# Side-chain swaps in a nanobody against a Campylobacter metallophosphoesterase

The target is a metallophosphoesterase family protein from an uncultured Campylobacter species, possibly a single domain of it. Its site combines short helices and loops, with hydrophobic side chains set among charged, mostly acidic ones. The binder is a 121-residue nanobody.

Target sequence: MKILHASDLHFDKAKFDQIWGLEFDVCCISGDLIDASQKGVSEQKAWVGRWLENFKGKIFVCSGNHDVDGSGDAAWMKMPNVYADGDIKAIEEIKFGCVPYMCTDILDFAECDVLLAHVPPAHTQTAVECGRDFGDKELYRALKHGLLKAKIILCGHVHDPLSRVDKIGNCKIYNSSLELNILEI

Starting nanobody: QVQLVESGGGLVQAGGSLRLSCAASGFTSSHYSVYWYRQAPGKEREWVAAIYGRRNATRYADSVKGRFTISRDNAKNTVYLQMNSLKPEDTAVYYCNVFAYNEGLRLEEYWGQGTQVTVSA

Folding the sequences together gives this model.
């Protein structure tokens, strides 16, 4: 199965357009589809929302810190044709889960094979930038304690990580911040 | 503003029972995951049990399965660890631990001060 993994698109329309020209079985976007640090957030959501609505094929998205409102909600990403925050779906017997940016019930995803989670697990090179760990400590613990069966975490958030690939036990961690990557699984 | 206070520790004979409490205050949501950890002298802190989110799903370390039960009373904002069939190797300081989002939507970790459990042979 070919996965297009993207993250931290930050309303870069050219990157959204590039996705159309790539060949893959499933598209996975690990958050920050918009850029809340810039003006026109409503217009950004409208444009990205239409891009998502018109997407042909299988697409999973999770929210990042730019995609949520002040309460941590990213309902604008939910559409009939898009698997978004909280959704779990099997494609060719591979179970995908979309972890919300503000996740309080991580064990809902315990049986997933692939997780989209915007923030990388802490204590991985995918979470380290300039000597500082920006990772999610709860996700790390869930993986370390064997509470999640996931073999793959698709993440972003950290734009210049020490490494874009790492692992916790048998779980591979991929950070595709600011990139479009094809993963074969 | 978030505070976690453990209580219920003490000295007990092997085979006995204790009930630990973790009282939480200053949280803006009642749907936090709560963890119990323990640390014996000269050892690293180890995970014991957890109760997760809104669904109250529970998980246990293998060393305590069947002997320990974690539960939550949302009205009192308190999590309990019922410890039965205690063994000398359960002797440790027991810590309550929580992750919660702050006002800036950043995930933060909070620890209590711990409560001592001593199990005599």
């Amino acid at each position: 199965m070919k996965i297009l993994h993207a993250s931290d698109l930050h309303f870069d329309k050219a990157k959204f357009d590039q996705i159309w020209g790539l060949e893959f079985d499933v598209c996975c976007i690990s958050g920050d589809l918009i850029d809340a640090s810039q003006k026109g957030v409503s217009e950004q959501k409208a444009w990205v929302g239409r891009w998502l609505e018109n997407f042909k094929g299988k697409i999973f998205v999770c929210s990042g810190n730019h995609d949520v409102d002040g309460s941590g909600d990213a309902a604008w990403m939910k559409m009939p044709n898009v698997y978004a925050d909280g959704d779990i779906k099997a494609i060719e017997e591979i179970k995908f889960g979309c972890v919300p940016y503000m996740c309080t019930d991580i064990l809902d995803f315990a049986e997933c094979d692939v997780l989209l989670a915007h923030v990388p697990p802490a204590h991985t090179q995918t979470a380290v930038e300039c000597g500082r760990d920006f990772g999610d400590k709860e996700l790390y613990r869930a993986l370390k304690h064997g509470l999640l069966k996931a073999k793959i975490i698709l993440c972003g958030h950290v734009h210049d990580p020490l490494s874009r690939v790492d692992k916790i036990g048998n779980c591979k961690i991929y950070n595709s911040s600011l990139e479009l990557n094809i993963l074969e699984i | 503003q978030v505070q976690l206070v453990e209580s219920g520790g003490g000295l007990v004979q092997a085979g006995g029972s204790l009930r630990l409490s973790c009282a939480a205050s200053g949280f803006t949501s009642s749907h936090y995951s709560v963890y119990w950890y323990r640390q014996a002298p000269g050892k690293e802190r180890e995970w014991v049990a957890a109760i997760y989110g809104r669904r109250n799903a529970t998980r246990y370390a293998d060393s305590v399965k069947g002997r320990f039960t974690i539960s939550r009373d949302n009205a009192k904002n308190t999590v309990y660890l019922q410890m039965n069939s205690l063994k000398p190797e359960d002797t440790a300081v027991y810590y309550c631990n929580v992750f919660a989002y702050n006002e800036g939507l950043r995930l933060e970790e909070y620890w209590g001060q711990g409560t001592q459990v001593t199990v005599s042979a």

Numbering is sequential along each chain, with no antibody scheme applied, and residues belong to the nanobody unless marked as the target's. All structures and changes in binding are computed predictions of the interface, not measurements. Each mutant is made from, and compared with, the best design so far.

1. R54K/F99Y. In CDR2, R54 forms a salt bridge and a backbone hydrogen bond with target D105, while F99 in CDR3 lies against target K137, E138 and R141. The mutant is strongly disfavored by the calculation, and no reliable binding geometry emerges. Lysine's shorter reach or tyrosine's added hydroxyl could be responsible, but their effects cannot be separated.

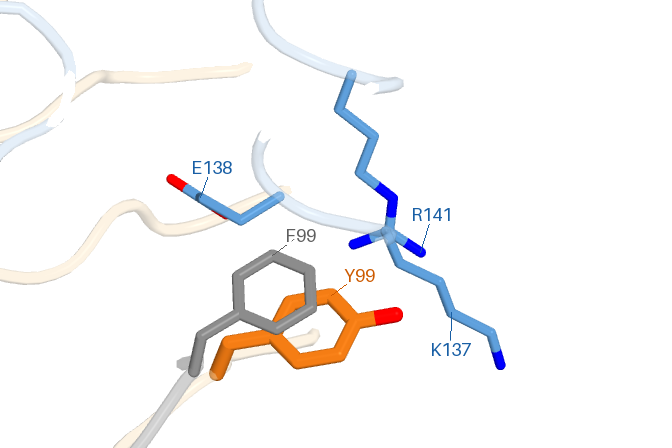
F99Y beside target K137, E138 and R141, with the old side chain gray, the new one orange and target residues blue. These views use one predicted model apiece and draw its polar contacts as dashes; the discussion ignores those that don't recur across predictions.

2. N97V/L105I. Within CDR3, N97 hydrogen-bonds to target R141, and L105 touches target G70 and M102 while its backbone bonds to target Y101. The calculation strongly disfavors the pair and cannot place the nanobody with confidence. Valine has no side-chain group to accept arginine's hydrogen bond, and isoleucine's branching may also constrain the loop.

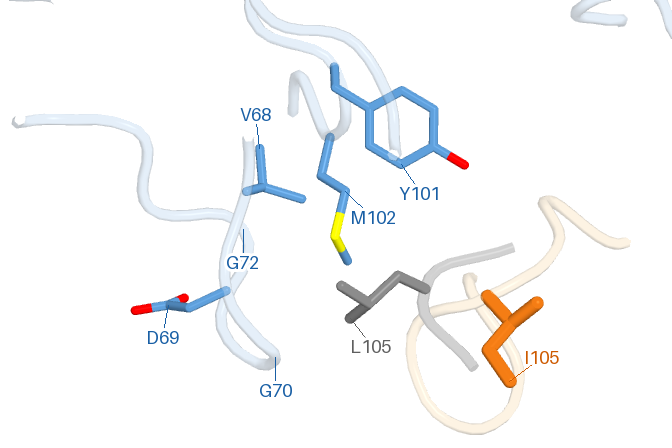
L105I near target G70, Y101 and M102.

3. R54L/F99R. These swaps replace the arginine paired with target D105 and the ring resting on target K137, E138 and R141. They are heavily disfavored, leaving the binding mode uncertain. Leucine cannot form a salt bridge, and the incoming arginine could be repelled by the target's two basic side chains.

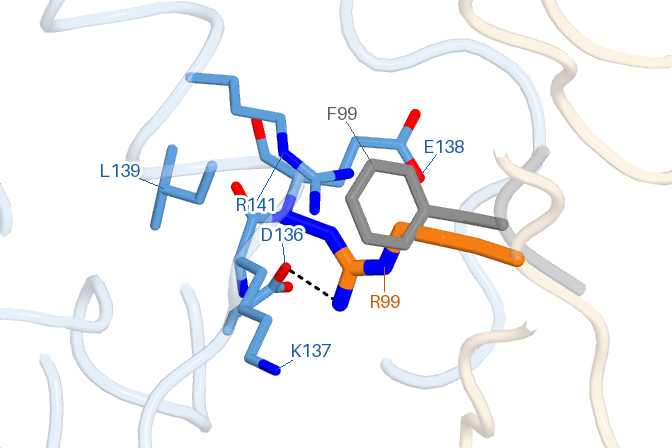
F99R among target K137, E138 and R141.

4. S33R/F99P. S33 in CDR1 only grazes target T104 and E138, whereas F99 covers target K137, E138 and R141. This mutant is strongly disfavored and has no dependable modelled position. Arginine may be too bulky for the serine's space, while proline removes the aromatic surface and restricts the backbone.

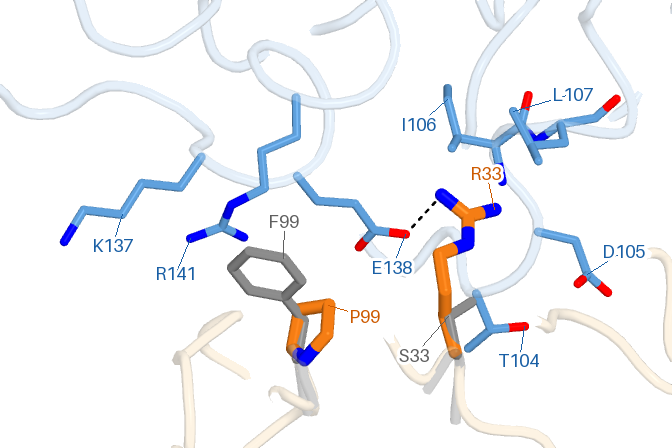
S33R/F99P with target T104, K137, E138 and R141.

5. Y52D/Y101F. Y52 in CDR2 rests on target I106, L107 and L147. Y101 in CDR3 touches target M102 and hydrogen-bonds to the backbone of target Y101 and C103. The calculation favors the mutant, and both swaps are carried forward. F101 keeps the methionine contact, while D52 hydrogen-bonds to the backbone of target I106 and L107. A carboxylate suits exposed amides at the start of a helix, which may offset the nearby negative charges of target D105, D108 and E138.

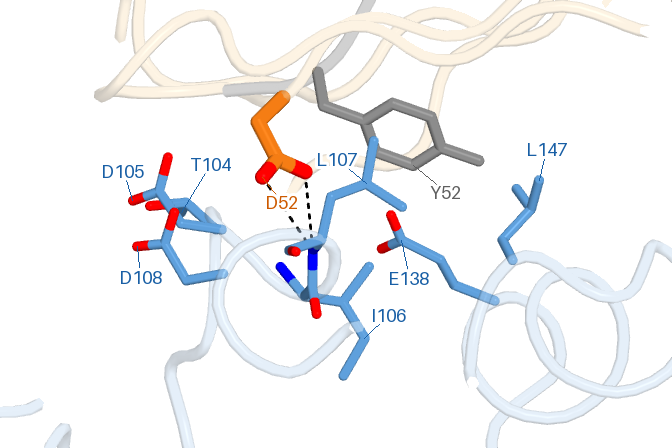
Y52D beside target D105, I106, L107, D108 and E138.

6. H31D/E109D. H31 in CDR1 contacts target T104, and E109 in CDR3 forms salt bridges with target K137 and R141. The result is strongly disfavored, with no trustworthy arrangement of the complex. D109 keeps the charge but may fall short of its partners, while D31 brings another acid toward an already acidic surface.

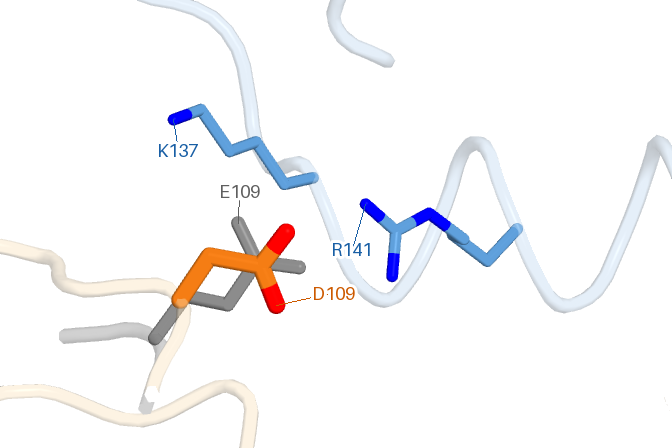
E109D, overlaid on the earlier design's pose, with target K137 and R141.

7. A57G/L107N. Both original residues are marginal contacts: A57 in CDR2 brushes target L107, and the nanobody's L107 in CDR3 brushes target D136 and E138. Favored by the calculation, this mutant becomes the best design so far. G57 makes no lasting contact, but N107 bonds through its backbone to target K137. Nearby, G104 gains a backbone bond to target Y101, and L105 moves from target M102 to F134. The benefit may come from a resettling of CDR3.

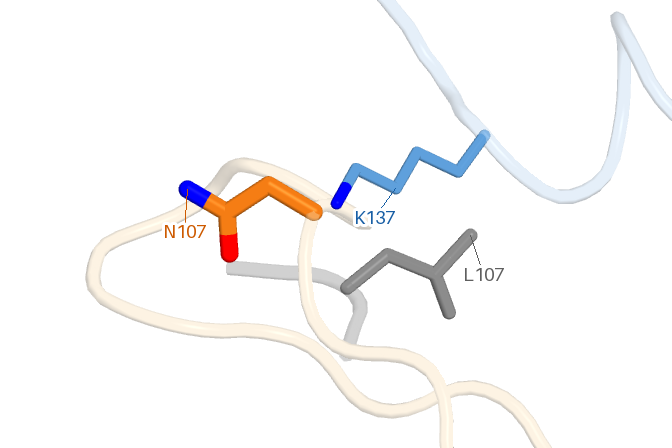
L107N near target K137, with the old binder overlaid on the new pose.

8. Y35S/R54N. Y35 in CDR1 hydrogen-bonds to target E138 and touches target L147, while R54 lies against target D105 and bonds to it through the backbone. The calculation disfavors this pair. N54 preserves the backbone bond and S35 finds target R141, but framework Y37 loses its own bond to that arginine. Serine probably cannot replace tyrosine's combination of reach and nonpolar surface.

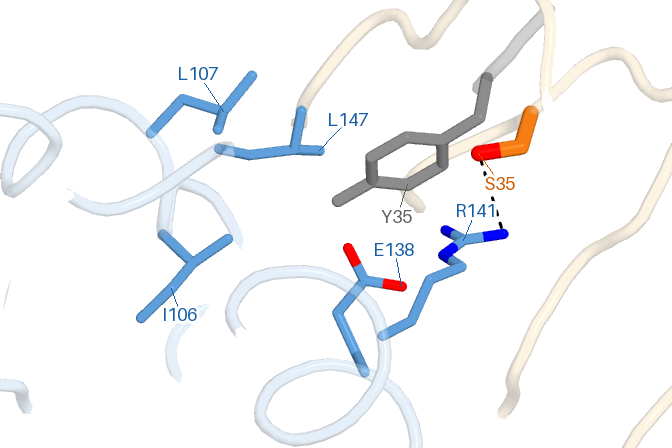
Y35S with target E138, R141 and L147.

9. D52Y/F101V. D52 sits against target D105 and L107, and F101 against target M102. The mutant is strongly disfavored, and the nanobody shifts on the target. The restored tyrosine contacts target I106, L107, E138 and L147, but V101 scarcely reaches the methionine. Extra hydrophobic contact at 52 thus does not rescue the pair, and the lost ring at 101 may contribute to the decline.

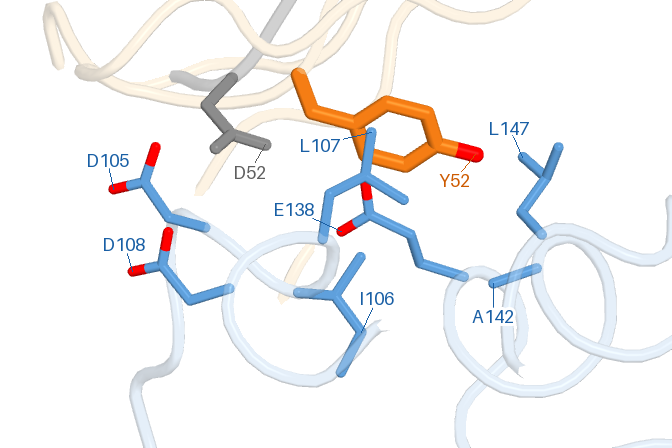
D52Y near target I106, L107, E138 and L147.

10. S33G/R106K. At this stage S33 hydrogen-bonds to the backbone of target T104. R106 in CDR3 forms salt bridges with target D136 and E138 and bonds to the backbone of target C103 and K137. The swaps are disfavored by the calculation. K106 retains most of these interactions but loses target D136, and G33 has no hydroxyl to offer. Arginine's broad charged tip may span the two acids better than lysine's amine.

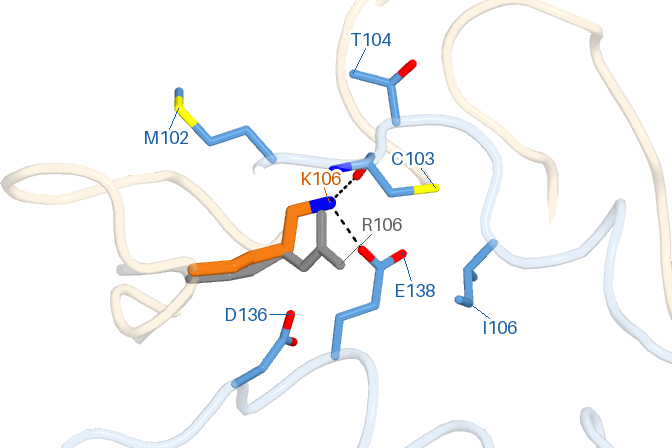
R106K with target C103, D136 and E138.

11. F99L/R106I. F99 lies across target K137, E138 and R141, and R106 engages target D136 and E138. The calculation disfavors the combination. L99 touches the same residues as the ring did, but I106 makes no persistent contact, and Y35 loses its hold on target E138. The missing polar interactions seem the likelier cost, although leucine may also fit less well.

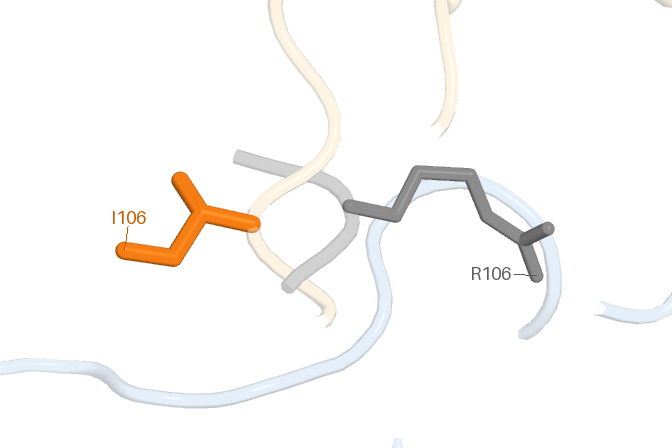
R106I, with the old binder overlaid on the new pose and no target residue near enough to draw.

12. R55K/N107I. R55 in CDR2 bonds through its backbone to target D105 and pairs with target D108, while the backbone of N107 bonds to target K137. This mutant is heavily disfavored. The binding geometry shifts: K55 only skims target D108, I107 settles against target M102, C103 and T104, and Y37 leaves target R141. Either a weakened CDR2 anchor or isoleucine's preference for nonpolar surroundings could drive the move.

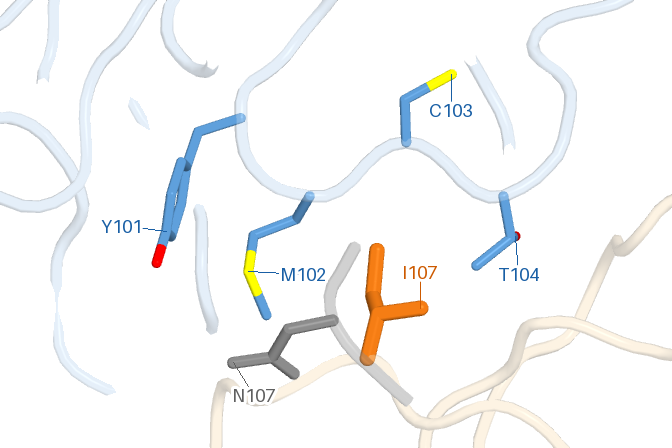
N107I near target M102, C103 and T104, with the old binder overlaid on the new pose.

13. R59K/L105G. R59 in CDR2 touches target L107, and L105 touches target F134. The calculation favors these swaps, and both are kept. K59 lies along target L107 and L147 and forms a salt bridge with target E111, while G105 makes only glancing contact with target Y101 and M102. S33 also switches its hydrogen bond to target E138. Lysine plausibly suits a hydrophobic patch edged by an acid, though glycine's flexibility may help too.

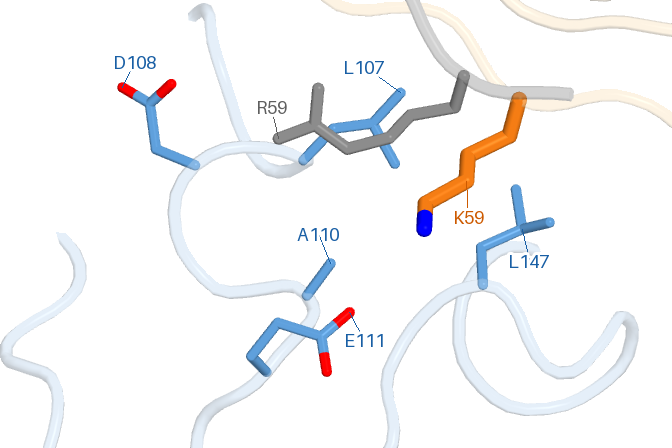
R59K beside target L107, E111 and L147.

14. R54H/K59W. R54 bonds through its backbone to target D105, and K59 reaches across target L107 and L147 to target E111. The pair is strongly disfavored by the calculation. H54 hydrogen-bonds to target D105 and D108, and W59 covers target L107, A110 and L147. However, the salt bridge to target E111 disappears, as do the bonds from S33 to target E138 and from Y37 to target R141. The added contacts apparently cannot repay those losses.

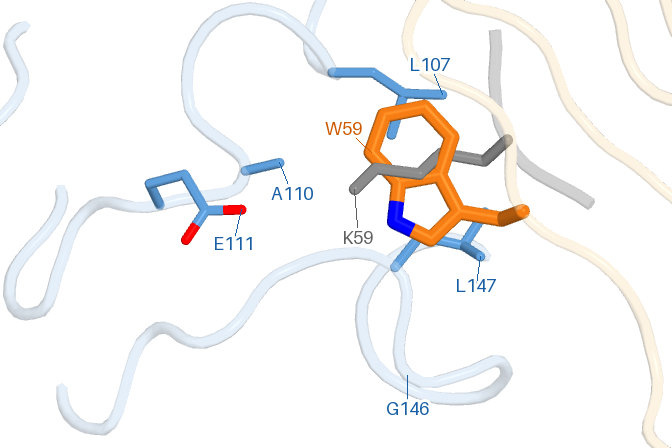
K59W with target L107, A110, E111 and L147.

15. Y35D/D52M. Y35 contacts target E138 and L147, and D52 hydrogen-bonds to the backbone of target I106 and L107. The calculation strongly disfavors the mutant. The nanobody shifts, with D35 engaging target R141 and H145, and M52 touching target L107, R141, A142 and L147. Y37 loses target R141 and H145, and G53 loses its backbone bond to target T104. The new interactions seem to come at the expense of the established alignment.

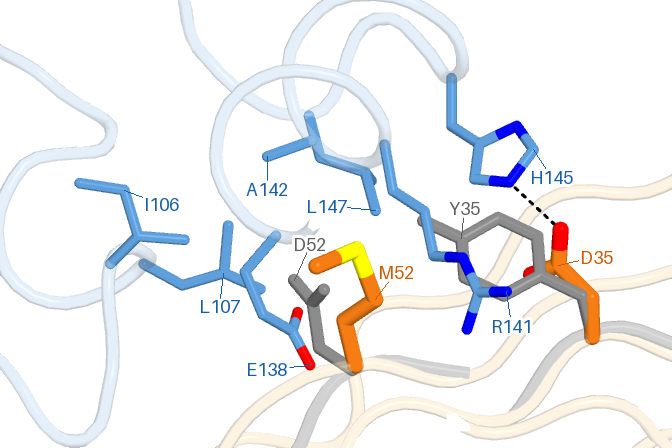
Y35D/D52M near target L107, E138, R141, H145 and L147, with the old binder overlaid on the new pose.

The best design overall is mutant 13, which carries Y52D/A57G/R59K/Y101F/L105G/L107N. It is strongly favored over the starting nanobody, and its interface is predicted with confidence.

Final nanobody: QVQLVESGGGLVQAGGSLRLSCAASGFTSSHYSVYWYRQAPGKEREWVAAIDGRRNGTKYADSVKGRFTISRDNAKNTVYLQMNSLKPEDTAVYYCNVFAFNEGGRNEEYWGQGTQVTVSA

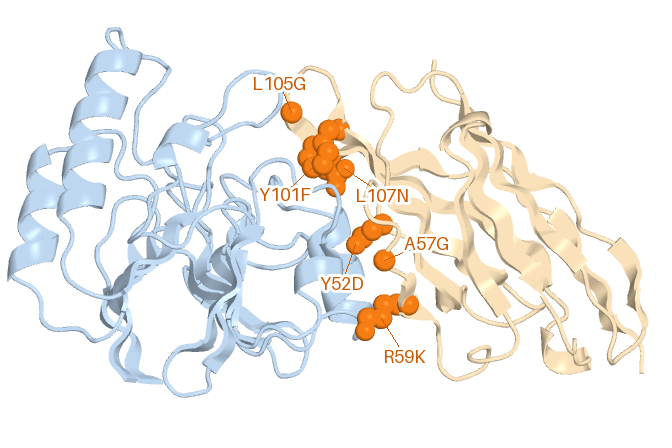
The final complex, with the target pale blue, the binder pale orange and side chains that differ from the start shown as orange spheres.

Because every mutant pairs two swaps, the preferences at single positions remain inferences. Around the target's K137, E138, R141 and H145, the predictions favor tyrosines at 35 and 37, hydrogen-bond partners such as S33, N97 and N107, phenylalanine at 99 and a full-length glutamate at 109. In CDR2 they favor aspartate at 52 facing the backbone of target I106 and L107, arginines at 54 and 55 beside target D105 and D108, and lysine at 59 reaching target E111. Nonpolar contact comes from framework W47 against target H145 and L147, and from F101 against target M102, while glycine serves at 57 and 105.

The predictions argue against shortening charged side chains at 55, 106 and 109, replacing the ring at 35 or 99, and trading polar anchors at 52, 59 or 107 for hydrophobic bulk. On this target, added contacts are not expected to help when they displace the existing hydrogen bonds and salt bridges.